# Changes to a minibinder against a bacterial SET domain methyltransferase

The target was a bacterial SET domain-containing protein-lysine N-methyltransferase.

Target sequence: MPIATRGEYWFVKQSKVHGRGLFARTDIPKGATIIEYTGKRMPPDALPDIDEDDPDAHHTVIFTLEDGWLLDAAQGGNAAQFANHSCHPNCETFEENGRIFIRALRKISKGTELVYDYHLHLSGRFKKRWLVDYACYCAARNCRRILLNRKIPSKYIHLI

Starting binder sequence: RKLGPDEYLQGVIIYPPNPGEYLVNLFRVRRGDDRRKRPVADARADTLREAVRLAFELRADYEAKLAQ

A model of the two together, with the target as the first chain:
């Protein structure tokens, strides 16, 4: 079943930064629910069916939900999976009754890319290789330059 | 310390573009303030099977700590 490429508030288009993205189809009021993040719901002991050789198979986020189930958008999901990361987001995800949604943090003008902060984190001593492994190109004015929500140590600033 | 009535746990598994390993995060989230998720545990895995196992292990371990 092909993935729908537009809804009330959103449409799919190639992003200037990476791959496909979600874009505002109309002006979106602050707080509006834009799209549900759908996918296959699986119990805790299920293993997602992923083709390790498919180069696109690794771009999908898998959630574990409040009730302990998995949500894998790579299996039967919708266009919400194409929403890109930004260090200065205009959207957020939220979970309600075992469902994940994307909503507007503020009023969003028609044509604007819909982006949220993925909130990725790794604890421990900062590693130089993370500058490459988790590089962020969101182009936000205050971009962290990495997807991780970590401060880059001053000794590495010359490398970015 | 314990989860409040408006708090919940959410796990995230992602394979970043460049490394050969999965990143597993566990967040403590307050309803209505979801963009300020607090990371409370993380792990890395070489395979998706191991990442899923770790996601549930991190949750169980954290829940056990909250019960103490």
């Amino acid at each position: 079943m092909p993935i729908a490429t537009r809804g009330e508030y959103w449409f799919v288009k190639q992003s200037k930064v990476h791959g496909r993205g979600l874009f505002a189809r109309t002006d979106i009021p602050k707080g509006a629910t834009i799209i549900e993040y759908t996918g296959k719901r699986m119990p805790p002991d299920a293993l997602p069916d992923i083709d390790e050789d498919d180069p696109d198979a690794h771009h999908t986020v898998i959630f574990t939900l409040e009730d302990g189930w998995l949500l894998d958008a790579a299996q039967g999901g919708n266009a919400a999976q194409f929403a890109n990361h930004s260090c200065h987001p205009n959207c957020e995800t939220f979970e309600e009754n075992g469902r994940i949604f994307i909503r507007a943090l503020r009023k969003i003008s028609k044509g604007t890319e819909l982006v949220y902060d993925y909130h990725l984190h790794l604890s421990g001593r900062f590693k130089k290789r993370w500058l490459v492994d988790y590089a962020c190109y969101c182009a936000a004015r205050n971009c962290r330059r990495i997807l991780l929500n970590r401060k880059i140590p001053s000794k590495y600033i010359h490398l970015i | 310390r314990k989860l409040g009535p408006d708090e919940y746990l959410q796990g995230v598994i992602i394979y970043p573009p460049n490394p050969g390993e999965y990143l597993v995060n566990l967040f403590r989230v307050r309803r209505g303030d979801d963009r300020r998720k607090r990371p409370v545990a993380d792990a890395r895995a070489d395979t998706l099977r191991e990442a899923v196992r770790l996601a549930f292990e991190l949750r169980a371990d954290y829940e056990a700590k909250l019960a103490q």

None of these binders was made or assayed; all structures and binding effects are predictions.

## Y22->Q/G32->Y/R35->I

Applied to the starting design, Y22->Q/G32->Y/R35->I strongly disfavored predicted binding. Binder Y22 had rested on target H58, while loop residue R35 had touched target L105 and made backbone hydrogen bonds to E92 and H119. Binder G32 had no stable partner. The mutant could not be placed reliably, leaving the cause unresolved.

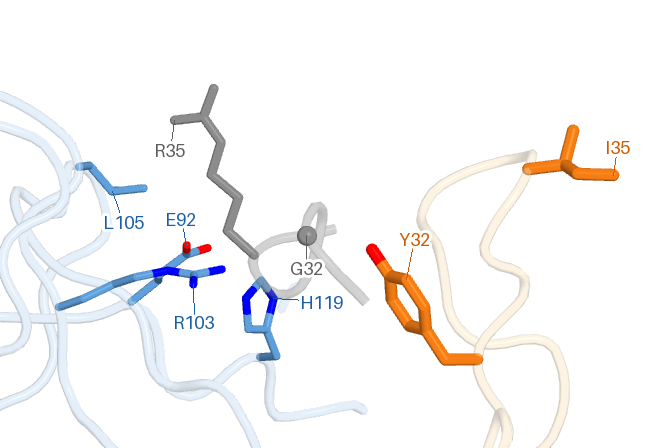
R35->I and G32->Y overlaid on the earlier pose, with old side chains gray, new ones orange and target E92, R103, L105 and H119 blue. Here and below, any dashes link polar atoms that lie close in one sampled model; the discussion ignores those that don't recur across predictions.

## Q10->M/N25->V/R35->K

Note: Q10->M/N25->V/R35->K was expected to weaken the complex greatly. The binder's two amides had hydrogen-bonded to target E95 and the H121 backbone, which nonpolar replacements could not do. The new lysine only grazed target E92 and L105. Any of these losses could have contributed.

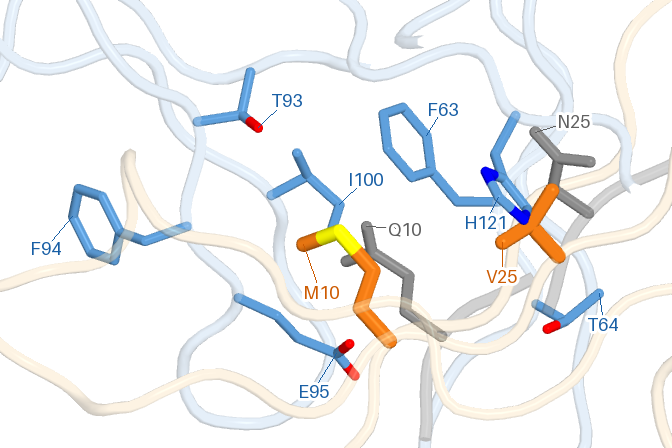
Q10->M and N25->V with target F63, F94, E95 and H121.

## R59->W

Computed against the starting design, R59->W was strongly negative for binding. From the binder helix, arginine had hydrogen-bonded to target T64 and the L65 backbone. A rigid indole probably fitted this polar site poorly, though no dependable complex emerged to show it.

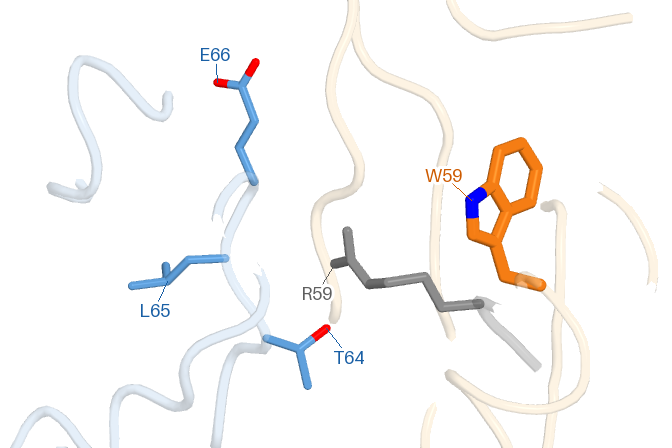
R59->W overlaid on the earlier pose, beside target T64, L65 and E66.

## L23->V/D34->L/R49->I

Applied to the starting design, L23->V/D34->L/R49->I disfavored modelled binding. Binder V23 added target Y134 to its partners, and binder I49 still met target L47. Leucine in the binder loop, however, forfeited the salt bridge to target R103, one plausible cost. Hydrogen bonds to target E95 and H119 also disappeared.

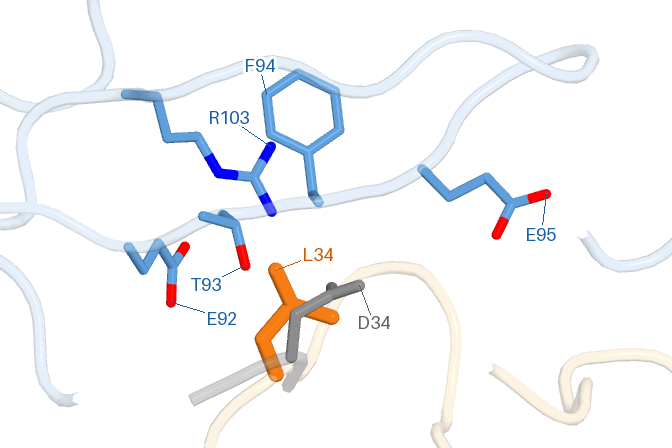
D34->L near target E92, F94 and R103.

## Q10->H/R31->E/R59->V

Note: Q10->H/R31->E/R59->V was expected to destabilize the complex severely. Binder R31 had formed a salt bridge with target E66, which glutamate would probably repel. The other changes replaced hydrogen-bond partners of target E95, T64 and L65. Without a reliable placement, the new contacts remained unknown.

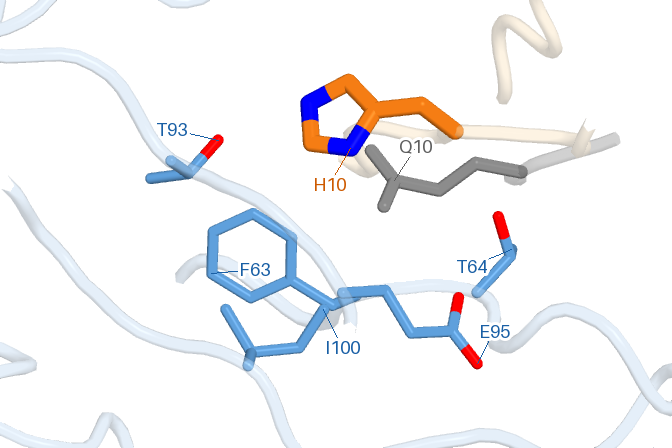
Q10->H near target F63, T64 and E95.

## R59->D

The computed outcome of R59->D, against the starting design, was negative for binding. Aspartate made no lasting target contact. Short and negatively charged, it presumably could not replace arginine as a hydrogen-bond donor to target T64 and the L65 backbone.

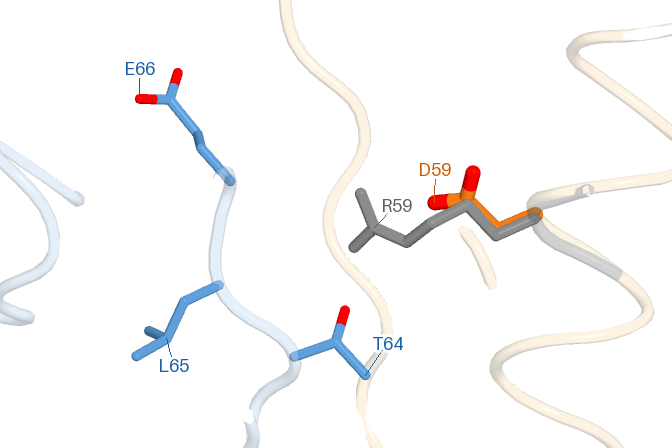
R59->D with target T64, L65 and E66.

## Q10->F/L23->Q/N25->G

Applied to the starting design, Q10->F/L23->Q/N25->G heavily disfavored predicted binding. It removed the amides that bonded to target E95 and H121, and put a polar group where leucine had met target L120 and L122. Both polar and hydrophobic contacts may have suffered, but the bound arrangement was uncertain.

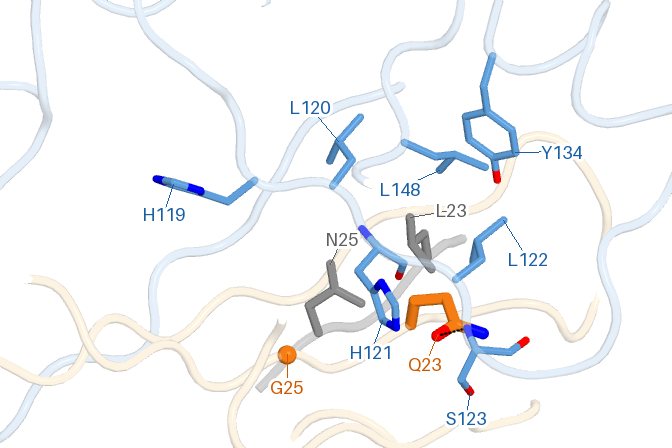
L23->Q and N25->G near target L120, H121 and L122.

## P39->V

Note: P39->V was expected to strengthen the complex, and the mutant became the best design so far. Both residues lay against target H121 from the binder's third strand, so contacts did not explain the gain. Valine may have suited the strand better than proline, which constrains the backbone and lacks an amide hydrogen.

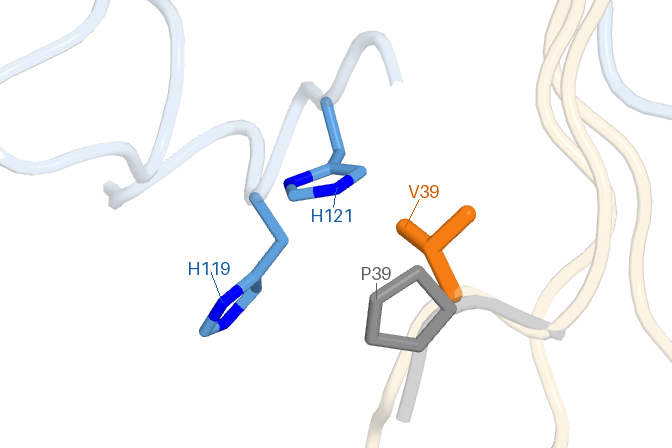
P39->V beside target H119 and H121.

## Q10->E

Computed against the best design so far, Q10->E was negative for binding. This first-strand position still touched target F63, but its hydrogen bond to target E95 gave way to two neighboring negative charges. Repulsion probably outweighed the hydrogen bonds gained by binder Y8 and Y15.

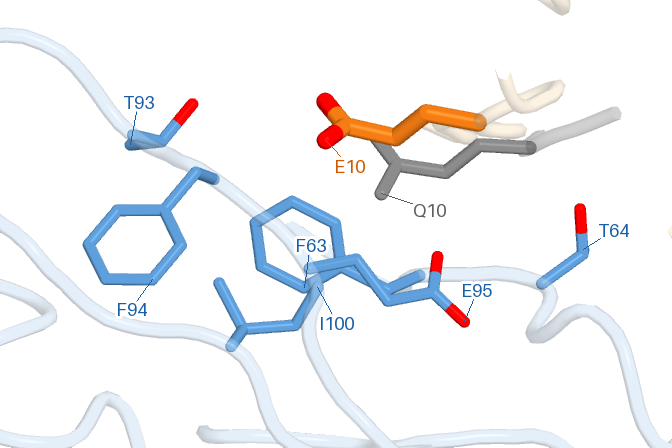
Q10->E with target F63, F94 and E95.

## F56->L

Applied to the best design so far, F56->L was roughly binding-neutral in the prediction and was not kept. On the binder helix, phenylalanine had covered target P44, T64, G68 and L70, whereas leucine reached only P44. The ring's broader coverage was apparently dispensable.

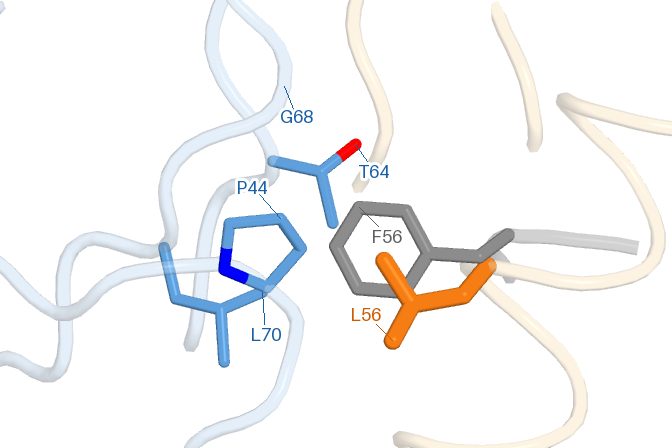
F56->L with target P44, T64, G68 and L70.

## I14->R/P16->F/L23->V

Note: I14->R/P16->F/L23->V was expected to strengthen the complex, and all three changes were carried forward with V39. In the binder's first strand, R14 retained contact with target V61 and Y118 and added a hydrogen bond to Y116, as suits a long chain with a polar tip. Binder F16 lost proline's backbone hydrogen bond to target H58, but extended its packing from target Y134 to L120 and L147. In the second strand, V23 held target L120 and L122 and gained Y134.

Fuller coverage of this hydrophobic patch plausibly helped, but no change could be credited alone; L23->V had also appeared in a poorer mutant.

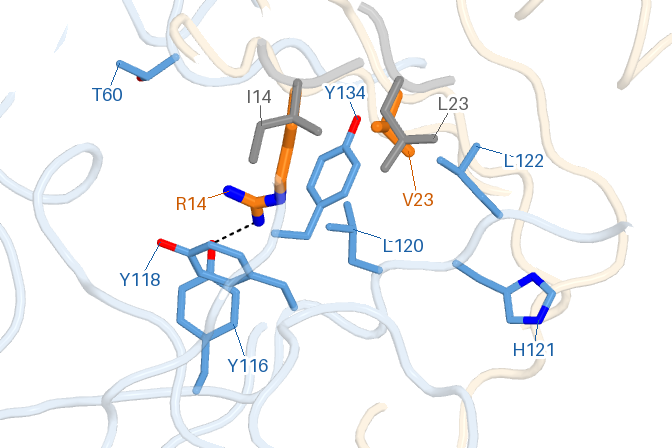
I14->R and L23->V with target Y116, Y118, L120, L122 and Y134.

## P19->A

The computed outcome of P19->A was essentially flat for binding, so the best design so far stood. Alanine preserved this binder loop's contact with target D133 and added Y134, suggesting that proline's rigidity was unnecessary here.

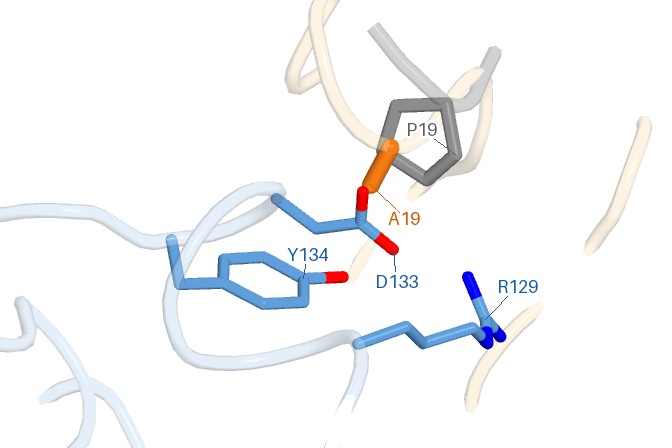
P19->A near target R129, D133 and Y134.

## G11->T/I13->M/P19->K

Applied to the best design so far, G11->T/I13->M/P19->K disfavored modelled binding. The binder's first strand kept its backbone pairing with target T64 and I62, and threonine added a hydrogen bond and packing with T64. Binder K19 still touched target D133. These contacts offered no clear reason for the decline.

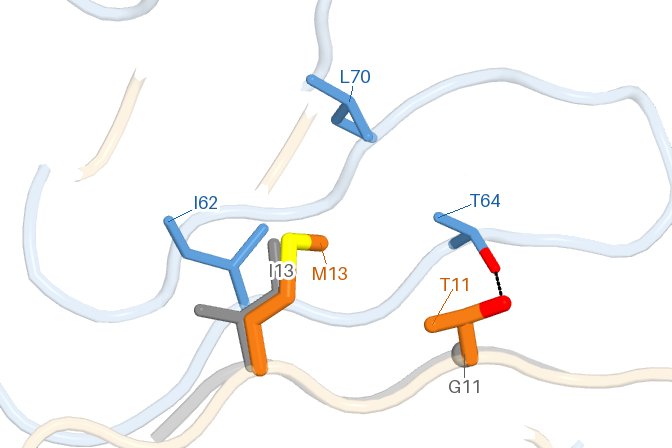
G11->T and I13->M beside target I62, T64 and L70.

## R44->T

Note: R44->T was expected to leave the complex about as stable, and was not adopted. Threonine removed a third-strand positive charge near target R129 and touched L122. Any relief may have been offset by polar contacts lost elsewhere, with target R103, T93 and H121.

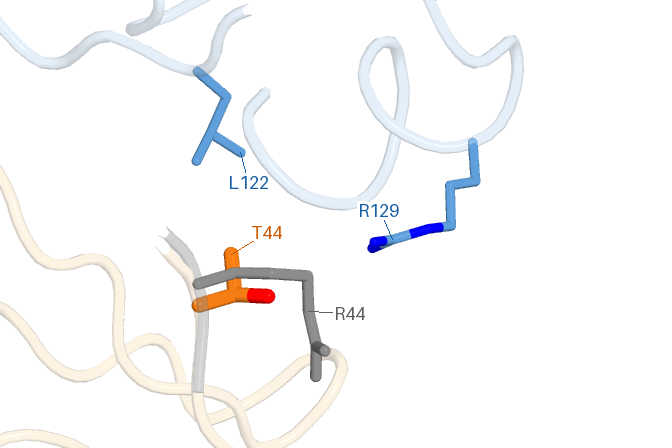
R44->T with target L122 and R129.

## P19->T/E21->T/D42->S

Computed against the best design so far, P19->T/E21->T/D42->S was about flat for binding and was set aside. Binder T19 stayed on target D133, but binder T21 lost glutamate's salt bridge to target R129 and hydrogen bond to Y134. Of aspartate's contacts along target H121 to S123, serine kept only the bond to the S123 backbone. The lost interactions seemed nonessential in this combination.

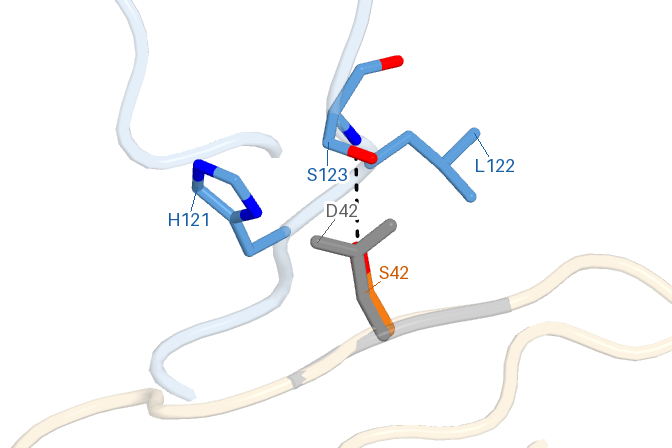
D42->S beside target H121, L122 and S123.

## E21->F/V23->Q/A43->G

Applied to the best design so far, E21->F/V23->Q/A43->G disfavored predicted binding. Binder F21 exchanged polar contacts for packing against target D133 and Y134. Binder Q23 hydrogen-bonded to target Y134 and the H121 backbone but left L120 and L122. Losing that hydrophobic contact may have hurt, while glycine, as marginal a partner for target L122 as alanine, may have loosened the binder's third strand.

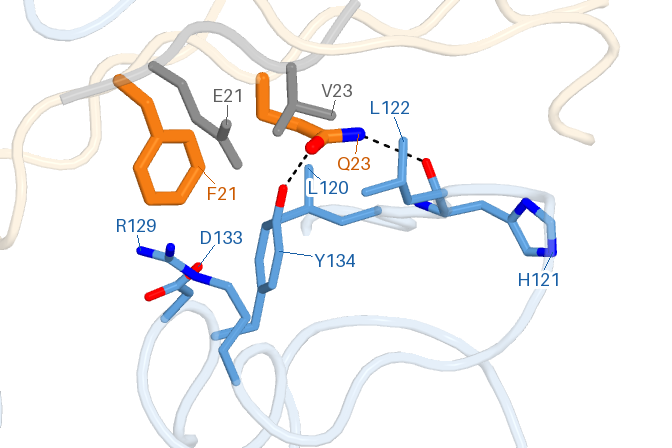
V23->Q and E21->F with target L120, H121, L122, R129, D133 and Y134.

## E63->K

Note: E63->K was expected to leave the complex largely unchanged, and was not retained. Neither residue at this binder helix position engaged the target consistently, which probably explained why charge reversal was tolerated.

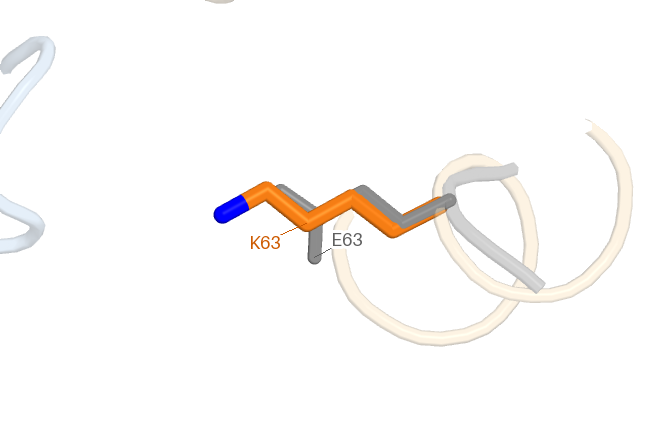
E63->K, with no target residue near enough to show.

## Q10->E/I13->F/F16->M

Computed against the best design so far, Q10->E/I13->F/F16->M was sharply negative for binding. No trustworthy complex was obtained. Glutamate again risked repelling target E95, phenylalanine may have crowded the strand pairing at target I62, and methionine replaced the ring that had covered target L120, Y134 and L147.

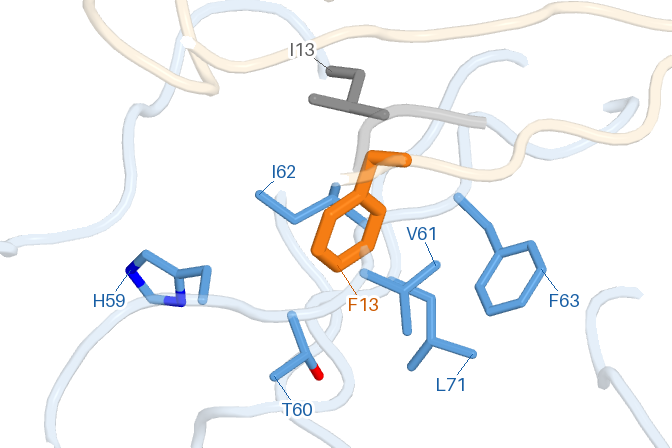
I13->F overlaid on the earlier pose, near target V61, I62 and F63.

## V39->T

Applied to the best design so far, V39->T was predicted to be about binding-neutral, so valine stayed. Both side chains rested on target H121. Their shared beta-branched shape, well suited to strands, seemed to matter more than polarity.

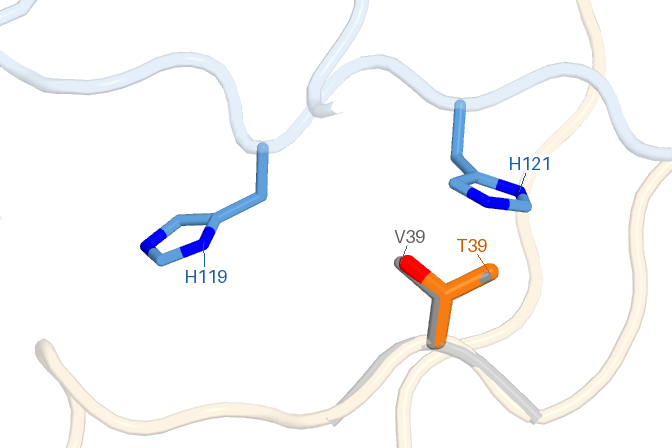
V39->T beside target H119 and H121.

## The final design and what the target wants

The overall best design combined I14->R/P16->F/L23->V/P39->V. It had a confidently modelled interface and was predicted to bind far better than the start.

Final binder sequence: RKLGPDEYLQGVIRYFPNPGEYVVNLFRVRRGDDRRKRVVADARADTLREAVRLAFELRADYEAKLAQ

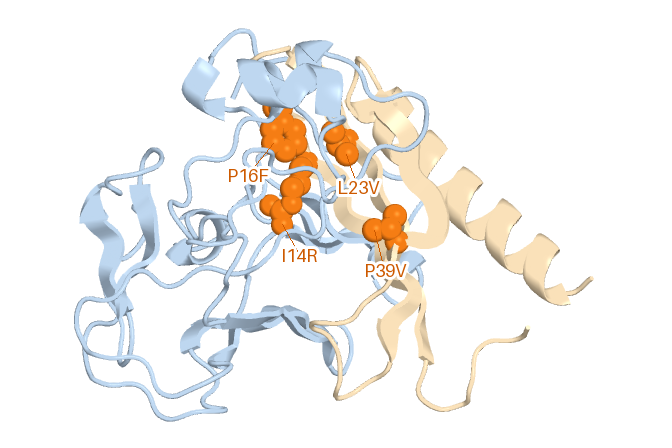
The final complex, with the target pale blue, the binder pale orange and side chains that differ from the start as orange spheres.

The predictions favored a binder whose G11 and I13 backbones paired with target T64 and I62. They also favored, as a group, a long hydrogen-bond donor at binder position 14 for target Y116, with an aromatic ring at 16 and a compact hydrophobe at 23 for the patch around target L120 and Y134. Binder position 39 did best with a beta-branched residue.

Among polar binder residues, single changes supported a neutral amide at 10, facing target E95, and arginine at 59, reaching the target L65 backbone. Support for keeping binder N25, R31, D34 and R35 came only from combined changes, while positions 19, 44, 56 and 63 tolerated substitution. The predictions argued against glutamate at binder position 10, aspartate or tryptophan at 59 and, less certainly, glutamine at 23.